Substitutions in a minibinder against a RusA family endodeoxyribonuclease

The target is a bacterial RusA family crossover junction endodeoxyribonuclease.

Target sequence: MSKQIKLIIPMRVFPKPRPRQGKYGNFYTPRDEREDNLEGYFWQFCTENKLKLIDYCINLQCKFYVKGKAGMDLDNAAKSIWDCGKGILWKNDNQIKKSSEEFIEYSEKDKIEIIIKEIADAKNKIR

Starting binder sequence: YKEIAEEVFKLLDEAKEVMEKVFGERKKKLARISLRRIRRQKGKSKEEFKEVSSMVLKTLFLAAEEEDEELAEFLKYIKNIVLSMN

This is the structural model for those sequences.
Amino acid sequence: MSKQIKLIIPMRVFPKPRPRQGKYGNFYTPRDEREDNLEGYFWQFCTENKLKLIDYCINLQCKFYVKGKAGMDLDNAAKSIWDCGKGILWKNDNQIKKSSEEFIEYSEKDKIEIIIKEIADAKNKIR
Amino acid sequence: YKEIAEEVFKLLDEAKEVMEKVFGERKKKLARISLRRIRRQKGKSKEEFKEVSSMVLKTLFLAAEEEDEELAEFLKYIKNIVLSMN
């Protein structure tokens, strides 16, 4: 297994879906097609590369290339990556000891670049 | 192509039953996400249906190869039906 993992996802990043009030006043979080697609790309990458669930501490670097302006808060976009990656790429979010996120606006194409780096020290397993 | 898509969905229901029996929990998640993605192609263009469904079925085939050869061949058969659409 490589110490650095790079994924390029050909889709526009999206903010974490918010709870919605239903017809009867109840609140629920609908399952979003974009979440299914993002998770599907993560699974595809894992299956094609025979990547086991990461169980060590990581530095998670994301670049969100978007056409025009992003139109969303950076932290909400990042939350989608963290939530969709949990259980597919890494076991628990507590493994993420460093992270960086940025929008690259006015890009030619929408894409999500994810680089996962092992944090190299004697105690890089989940605690 | 509508009729072929309905046949694909029928076959995917059969595959789902087998995948629920033979896959561990991680691969069951993959299967559920994969089936949902294909079903979301209903009503989309033939090109979109063909492209997304064949890509997803390839992933399912690779996942199944380690678990059950008969299931893997069935998934490959479904993928070939999708790819034969014109």
């Amino acid at each position: 297994m490589s110490k650095q993992i790079k994924l390029i996802i050909p889709m526009r990043v999206f903010p974490k879906p918010r709870p919605r009030q239903g017809k009867y006043g109840n609140f629920y979080t609908p399952r979003d097609e974009r979440e299914d697609n993002l998770e599907g790309y993560f699974w595809q990458f894992c299956t094609e590369n025979k990547l086991k669930l990461i169980d060590y501490c990581i530095n998670l670097q994301c670049k969100f290339y978007v056409k025009g302006k992003a139109g969303m808060d950076l932290d909400n976009a990042a939350k989608s990556i963290w939530d969709c990656g949990k259980g597919i790429l890494w076991k628990n979010d507590n493994q993420i000891k460093k992270s960086s996120e940025e929008f690259i606006e006015y890009s030619e194409k929408d894409k999500i670049e994810i680089i996962i780096k092992e944090i190299a020290d004697a105690k890089n397993k989940i605690r | 192509y509508k009729e072929i898509a309905e046949e694909v969905f029928k076959l995917l229901d059969e595959a789902k039953e087998v995948m629920e029996k033979v896959f561990g929990e991680r691969k069951k998640k993959l299967a559920r996400i994969s089936l949902r993605r294909i079903r979301r192609q209903k009503g989309k263009s033939k090109e979109e249906f063909k492209e997304v469904s064949s890509m997803v079925l390839k992933t399912l085939f690779l996942a199944a190869e380690e678990e059950d050869e008969e299931l893997a061949e069935f998934l490959k058969y479904i993928k070939n039906i999708v790819l034969s659409m014109n």

All structures here are computed, as is every verdict on whether a substitution helps, hurts or preserves binding; nothing was measured.

Step 1 combines Lys29Gln and Ile33Glu in the binder's second helix, and the predicted effect is neutral. Gln29 lies against target Trp43 as the lysine did, and adds a hydrogen bond to the backbone of target Gly87. Ile33 rested on target Asp36 and Glu39, whereas the new glutamate contacts and hydrogen bonds to Trp43 but brings its negative charge close to Glu39. The new bonds may be offset by that repulsion. Neither substitution is kept.

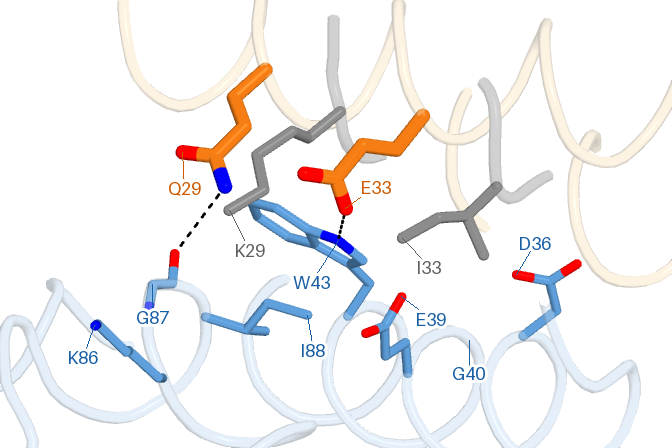
Ile33Glu and Lys29Gln near target Asp36, Glu39, Trp43 and Gly87, with old side chains in gray, new ones in orange and target residues in blue. Each close-up shows one of several predicted models, with close polar atoms joined by dashes; a bond that most other predictions lack is treated as absent in the text.

Step 2 pairs Arg37Lys with Lys44Asn, and the result is far inferior by the score. Binder Arg37, in the second helix, lay across target Asp36, Asn37 and Gly40 and hydrogen bonded to Asn37. Binder Lys44, in the following loop, formed a salt bridge with target Glu33. The variant cannot be placed reliably on the target, so there are no new contacts to read, and either substitution could be responsible. Both are discarded.

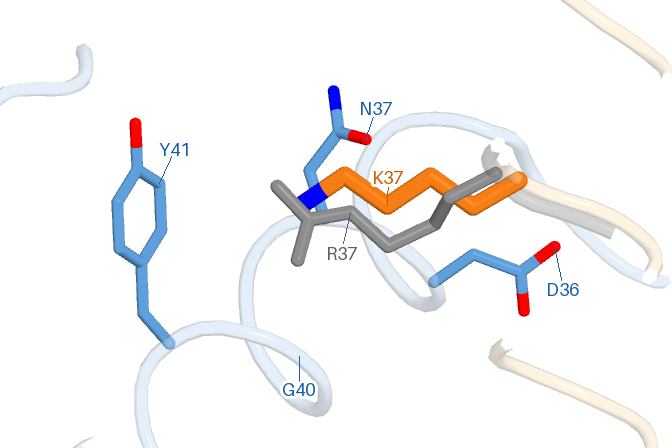
Arg37Lys with target Asp36, Asn37, Gly40 and Tyr41.

In step 3, Arg40Tyr in the second helix is computed to be favorable. The arginine touched target Glu33 and formed a salt bridge with Asp36. The tyrosine lies against both residues and hydrogen bonds to Asp36, so a broad ring with a polar tip seems to serve this acidic patch better than a flexible positive chain. Elsewhere, binder Leu30 reaches target Ile88 and binder Thr59 reaches Trp43, while binder Arg26 slips off Trp43 and Leu53. This becomes the best design so far.

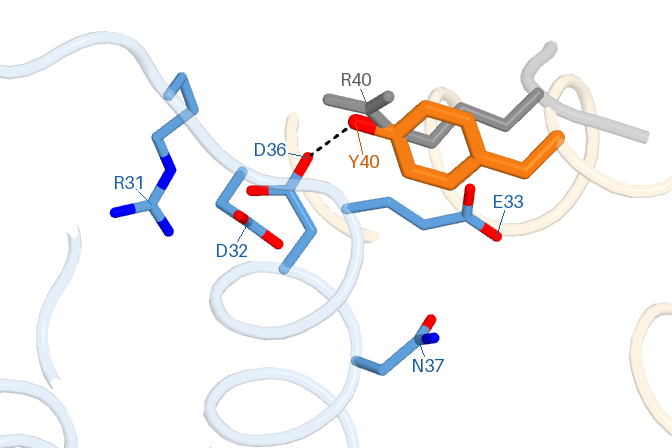
Arg40Tyr with target Arg31, Glu33, Asp36 and Asn37.

Step 4, Tyr40Phe, is predicted to destabilize the complex. The ring still sits on target Glu33 and Asp36, but without a hydroxyl it cannot hydrogen bond to Asp36, and the contacts just gained by binder Leu30 and Thr59 disappear. The hydroxyl evidently matters, probably because a carboxylate covered by a ring still needs a polar partner. Tyr40 stays.

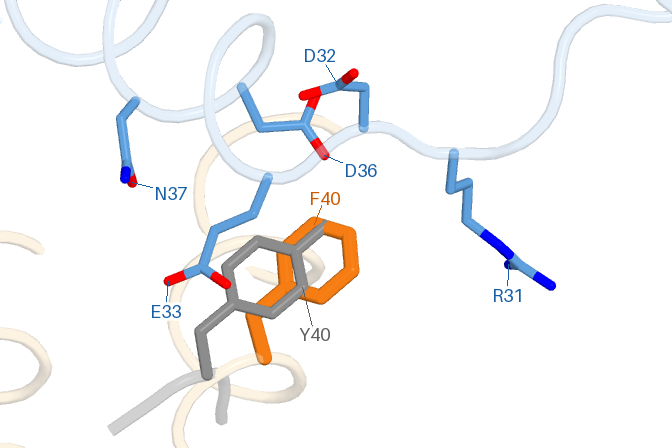
Tyr40Phe with target Arg31, Glu33, Asp36 and Asn37.

With Arg37Pro in step 5, the design is expected to be a much weaker binder. No trustworthy model of the complex emerges. Proline cannot reproduce the arginine's reach over target Asp36, Asn37 and Gly40 or its hydrogen bond, and it also tends to disrupt helices, so both the lost side chain and a distorted backbone may contribute. The arginine is retained.

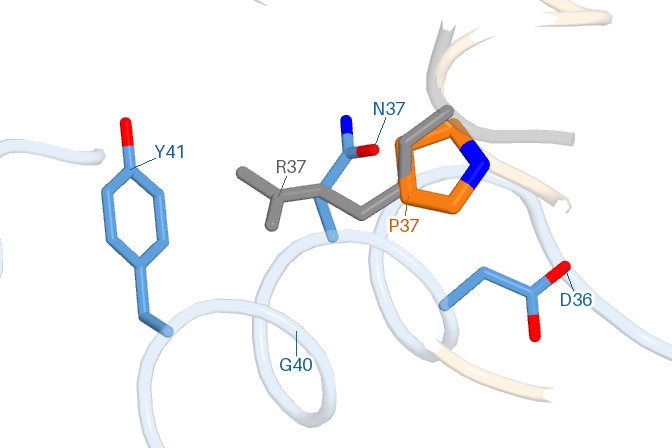
Arg37Pro with target Asp36, Asn37, Gly40 and Tyr41.

Step 6 makes Leu30Gln in the second helix, and the predicted effect is positive. The glutamine touches target Trp43 and Ile88, just as the leucine did, so the contacts do not explain the gain. One possibility is that an amide tolerates partial exposure to water better while still covering these hydrophobic residues. Gln30 joins Tyr40 in the best design so far.

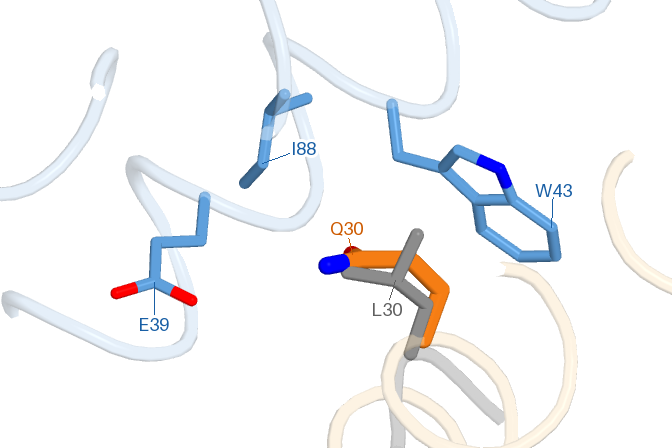
Leu30Gln with target Glu39, Trp43 and Ile88.

Ile33Trp, in step 7, is computed to be unfavorable. The tryptophan extends the isoleucine's footprint on target Asp36 and Glu39 to Gly40 and Trp43, and hydrogen bonds to Glu39. However, binder Arg37 no longer lies against target Asn37 and Gly40, and binder Gln30 leaves Ile88. The large ring appears to win its contacts at its neighbors' expense, and new target contacts from binder Arg26 do not make up the difference. Ile33 remains.

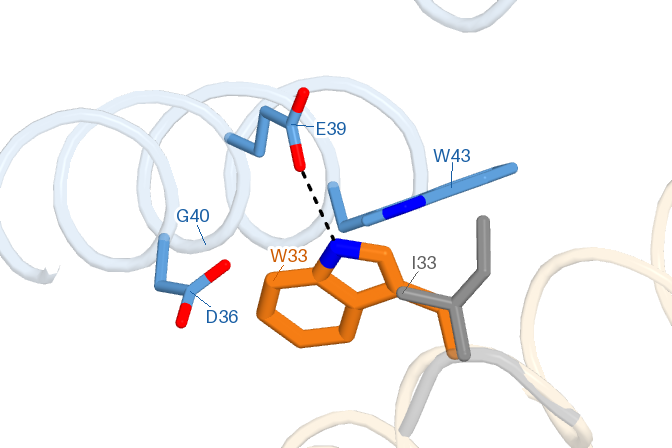
Ile33Trp with target Asp36, Glu39, Gly40 and Trp43, with the old binder superimposed on the new pose.

Step 8 introduces Ile33Tyr and Arg37Asn together, and they are predicted to destabilize the complex greatly. The isoleucine and arginine sat one helical turn apart, together covering the target from Asp36 to Gly40. With a bulky ring at one position and a short amide at the other, the binder's placement becomes too uncertain to interpret. This step cannot separate the two effects, and neither substitution is carried forward.

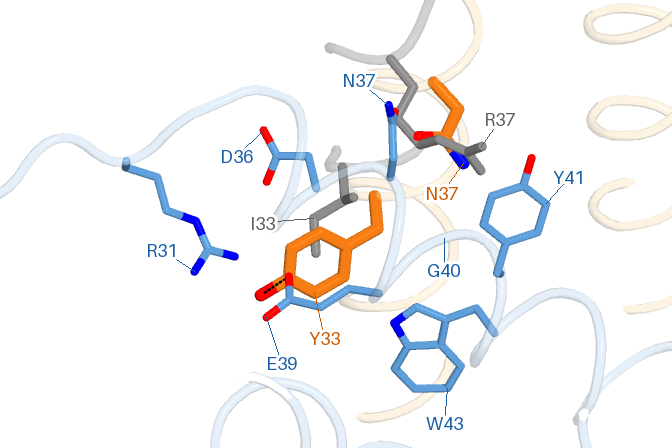
Ile33Tyr and Arg37Asn with target Asp36, Asn37, Glu39, Gly40 and Trp43.

In step 9, Gln41Lys leaves the score essentially unchanged. Binder Gln41, in the second helix, only grazed target Glu33, and the lysine forms a salt bridge with it. But binder Lys44 loses its own bridge to Glu33, so the target seems merely to swap partners. A bridge also appears between binder Lys58 and target Glu48, while binder Ile33 leaves target Glu39. The best design so far keeps Gln41.

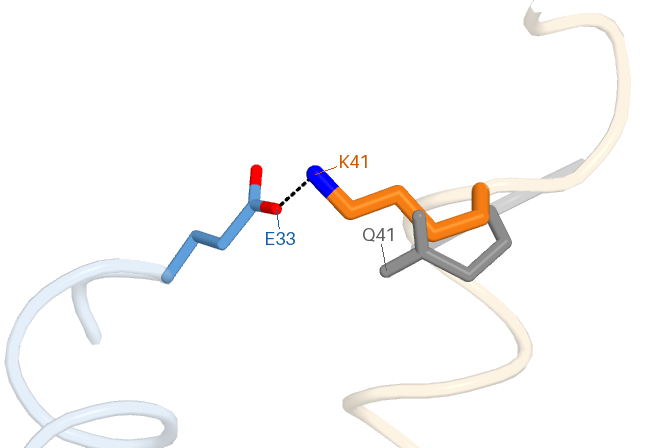
Gln41Lys with target Glu33.

Step 10 is Met55Tyr, in the binder's third helix, and its predicted effect is negative. The methionine nestled against target Tyr41 and Gln44. The tyrosine stays on Gln44 and hydrogen bonds to Gln44 and Glu48, but gives up Tyr41. Exposed hydrogen bonds compete with water, which may be why they fail to repay the lost contact with an aromatic ring. The substitution is dropped.

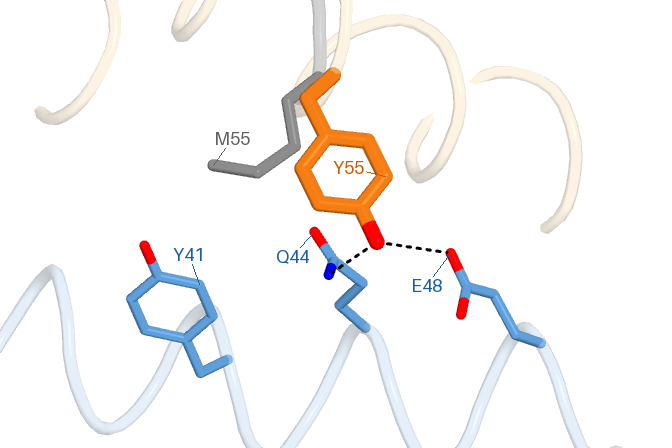
Met55Tyr with target Tyr41, Gln44 and Glu48.

Met55Leu, in step 11, is inferior by the score. Leucine is hydrophobic like methionine, but shorter and branched, and it touches target Gln44 without reaching Tyr41. A salt bridge from binder Lys58 to target Glu48 does not rescue it. Both replacements lose Tyr41, which suggests that methionine's long, flexible chain is what fits here. Met55 stays.

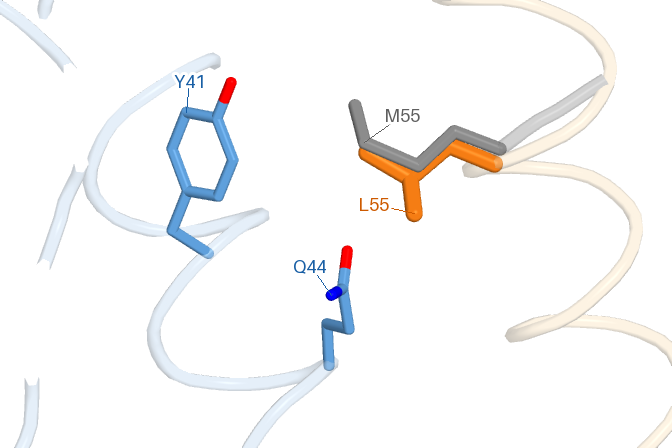
Met55Leu with target Tyr41 and Gln44.

Step 12 combines Gln30Asn and Arg36Asn, which are expected to leave binding about where it was. Binder Asn30 holds on to target Trp43 but falls short of Ile88. Binder Arg36, in the second helix, formed a salt bridge with target Asp36 while sitting near the like charge of target Arg31. The asparagine removes that repulsion and replaces the bridge with a hydrogen bond. Binder Ser34 also picks up Trp43, and binder Arg26 gains target Leu53 and the Gly87 backbone. Gains and losses may cancel, and the pair is not adopted.

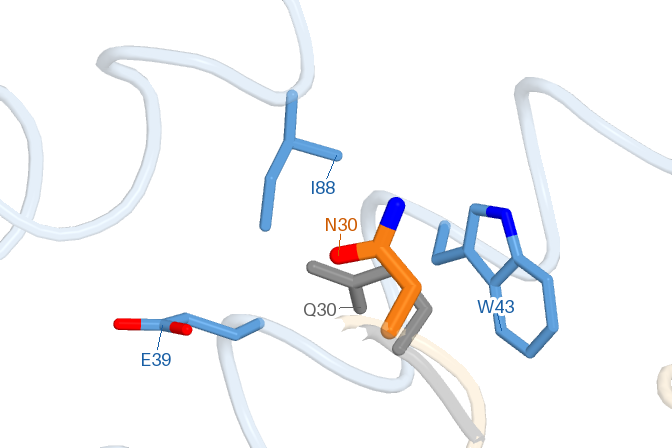
Gln30Asn with target Glu39, Trp43 and Ile88.

For Thr59Ser in step 13, the computed effect is negligible. The threonine, in the third helix, touched target Trp43, Gln44 and Thr47, while serine, lacking the methyl group, keeps only Gln44. Binder Leu60 and Ala63 also come away from Trp43. In possible compensation, binder Arg26 settles on Trp43 and Leu53, and binder Gln30 trades Ile88 for a hydrogen bond to Thr47. Thr59 is kept.

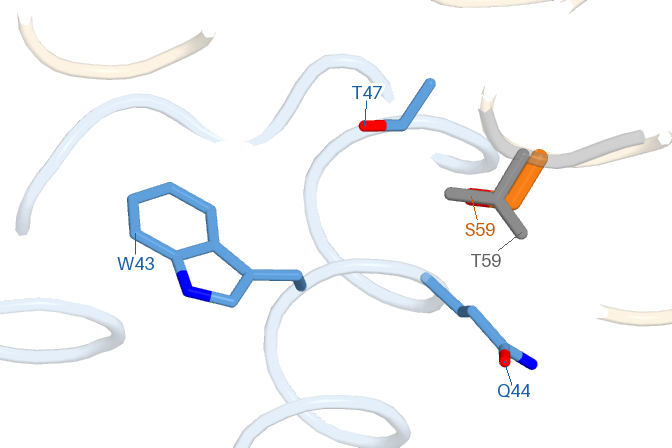
Thr59Ser with target Trp43, Gln44 and Thr47.

Step 14 makes Arg37Asn alone, and it is computed to be strongly unfavorable. The binder's asparagine touches target Asp36 and makes backbone hydrogen bonds at target Asp36 and Asn37, but lacks the arginine's packing against Asn37 and Gly40. Farther away, binder Gln30 loses target Ile88, and binder Leu60 and Ala63 lose Trp43, suggesting that the arginine helps seat the whole binder. This substitution could by itself account for much of the drop in step 8, and it is discarded.

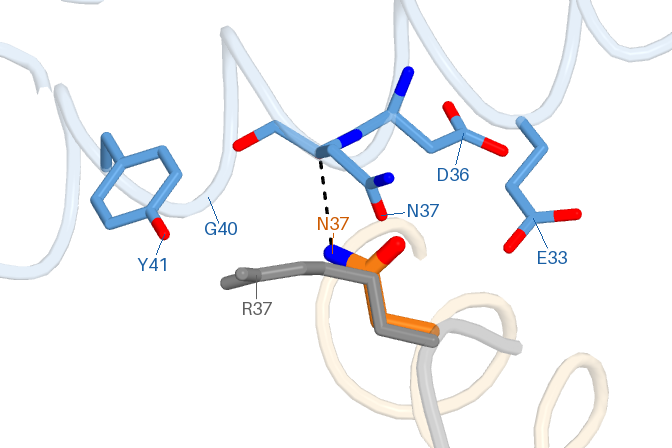
Arg37Asn with target Glu33, Asp36, Asn37, Gly40 and Tyr41.

Step 15, Arg37His, gives a design expected to be a far weaker binder, with no dependable pose to inspect. Histidine is shorter than arginine and mostly uncharged. Taken with the other replacements, including the lysine in step 2's pair, this suggests that the site needs arginine's combination of length and a flat, hydrogen-bonding tip, which can lie close to the surface left open by target Gly40. Arg37 stays.

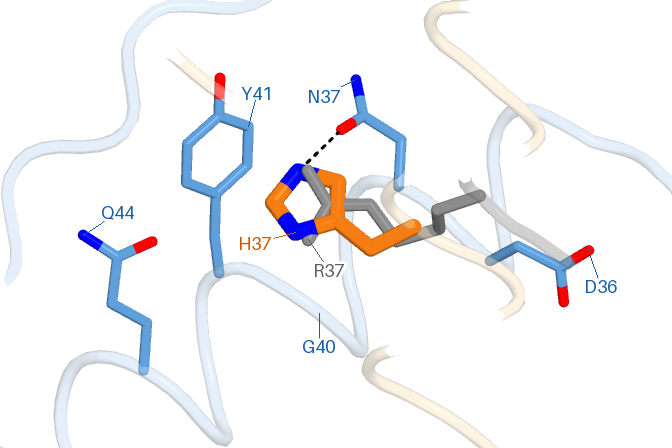
Arg37His with target Asp36, Asn37, Gly40, Tyr41 and Gln44.

Step 16 pairs Ile33Val with Lys58Arg, and the result is superior by the score. The smaller valine stays on target Asp36 and lets go of Glu39. In the third helix, Lys58 had no persistent partner, whereas Arg58 forms a salt bridge with target Glu48. Binder Arg26 also regains target Leu53. The bridge is a plausible contributor, but neither substitution was made alone, and the similar lysine bridge in steps 9 and 11 came with no net gain. Both substitutions are kept.

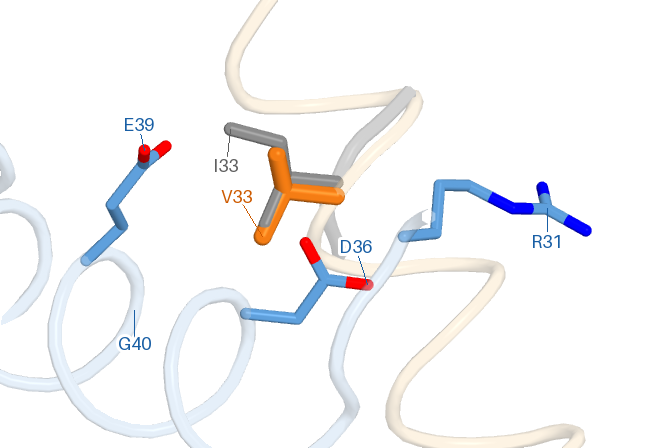
Ile33Val with target Arg31, Asp36, Glu39 and Gly40.

The best design overall carries Leu30Gln, Ile33Val, Arg40Tyr and Lys58Arg. It is predicted to be a much stronger binder than the starting design, and its interface is modelled with confidence.

Final binder sequence: YKEIAEEVFKLLDEAKEVMEKVFGERKKKQARVSLRRIRYQKGKSKEEFKEVSSMVLRTLFLAAEEEDEELAEFLKYIKNIVLSMN

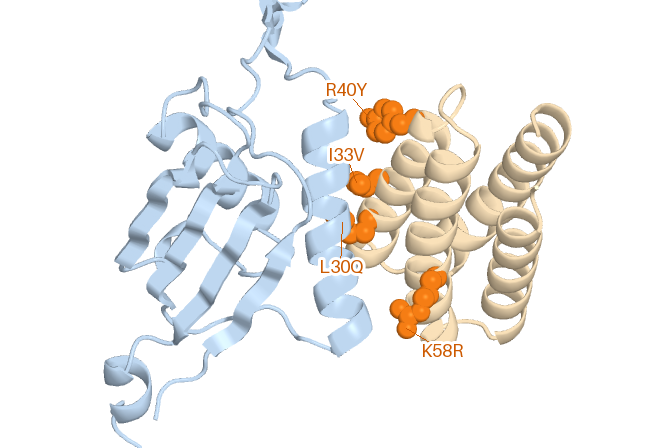
The whole final complex, with the target in pale blue, the binder in pale orange and side chains that differ from the start as orange spheres.

For this target, the predictions favor a binder that covers the helical surface from Glu33 to Glu48. Arginine at binder position 37, lying over target Asp36, Asn37 and Gly40, looks the least replaceable. Position 40 does best with tyrosine, its hydroxyl bonded to target Asp36, and position 55 with a methionine that reaches target Tyr41. Target Trp43 is covered by binder Gln30, preferred over leucine, along with Thr59, Leu60 and Ala63, while binder Arg26 holds target Leu53 and the Ile88 backbone. Binder Lys44, Arg36 and Arg58 supply positive partners for target Glu33, Asp36 and Glu48, respectively, and a compact valine or isoleucine suits binder position 33.

The predictions argue against replacing binder Arg37, removing the hydroxyl at position 40, putting a bulky ring at 33, or giving up the contact with target Tyr41. They also show no benefit from a further positive charge aimed at target Glu33. An added hydrogen bond or salt bridge should be weighed against the contacts it displaces.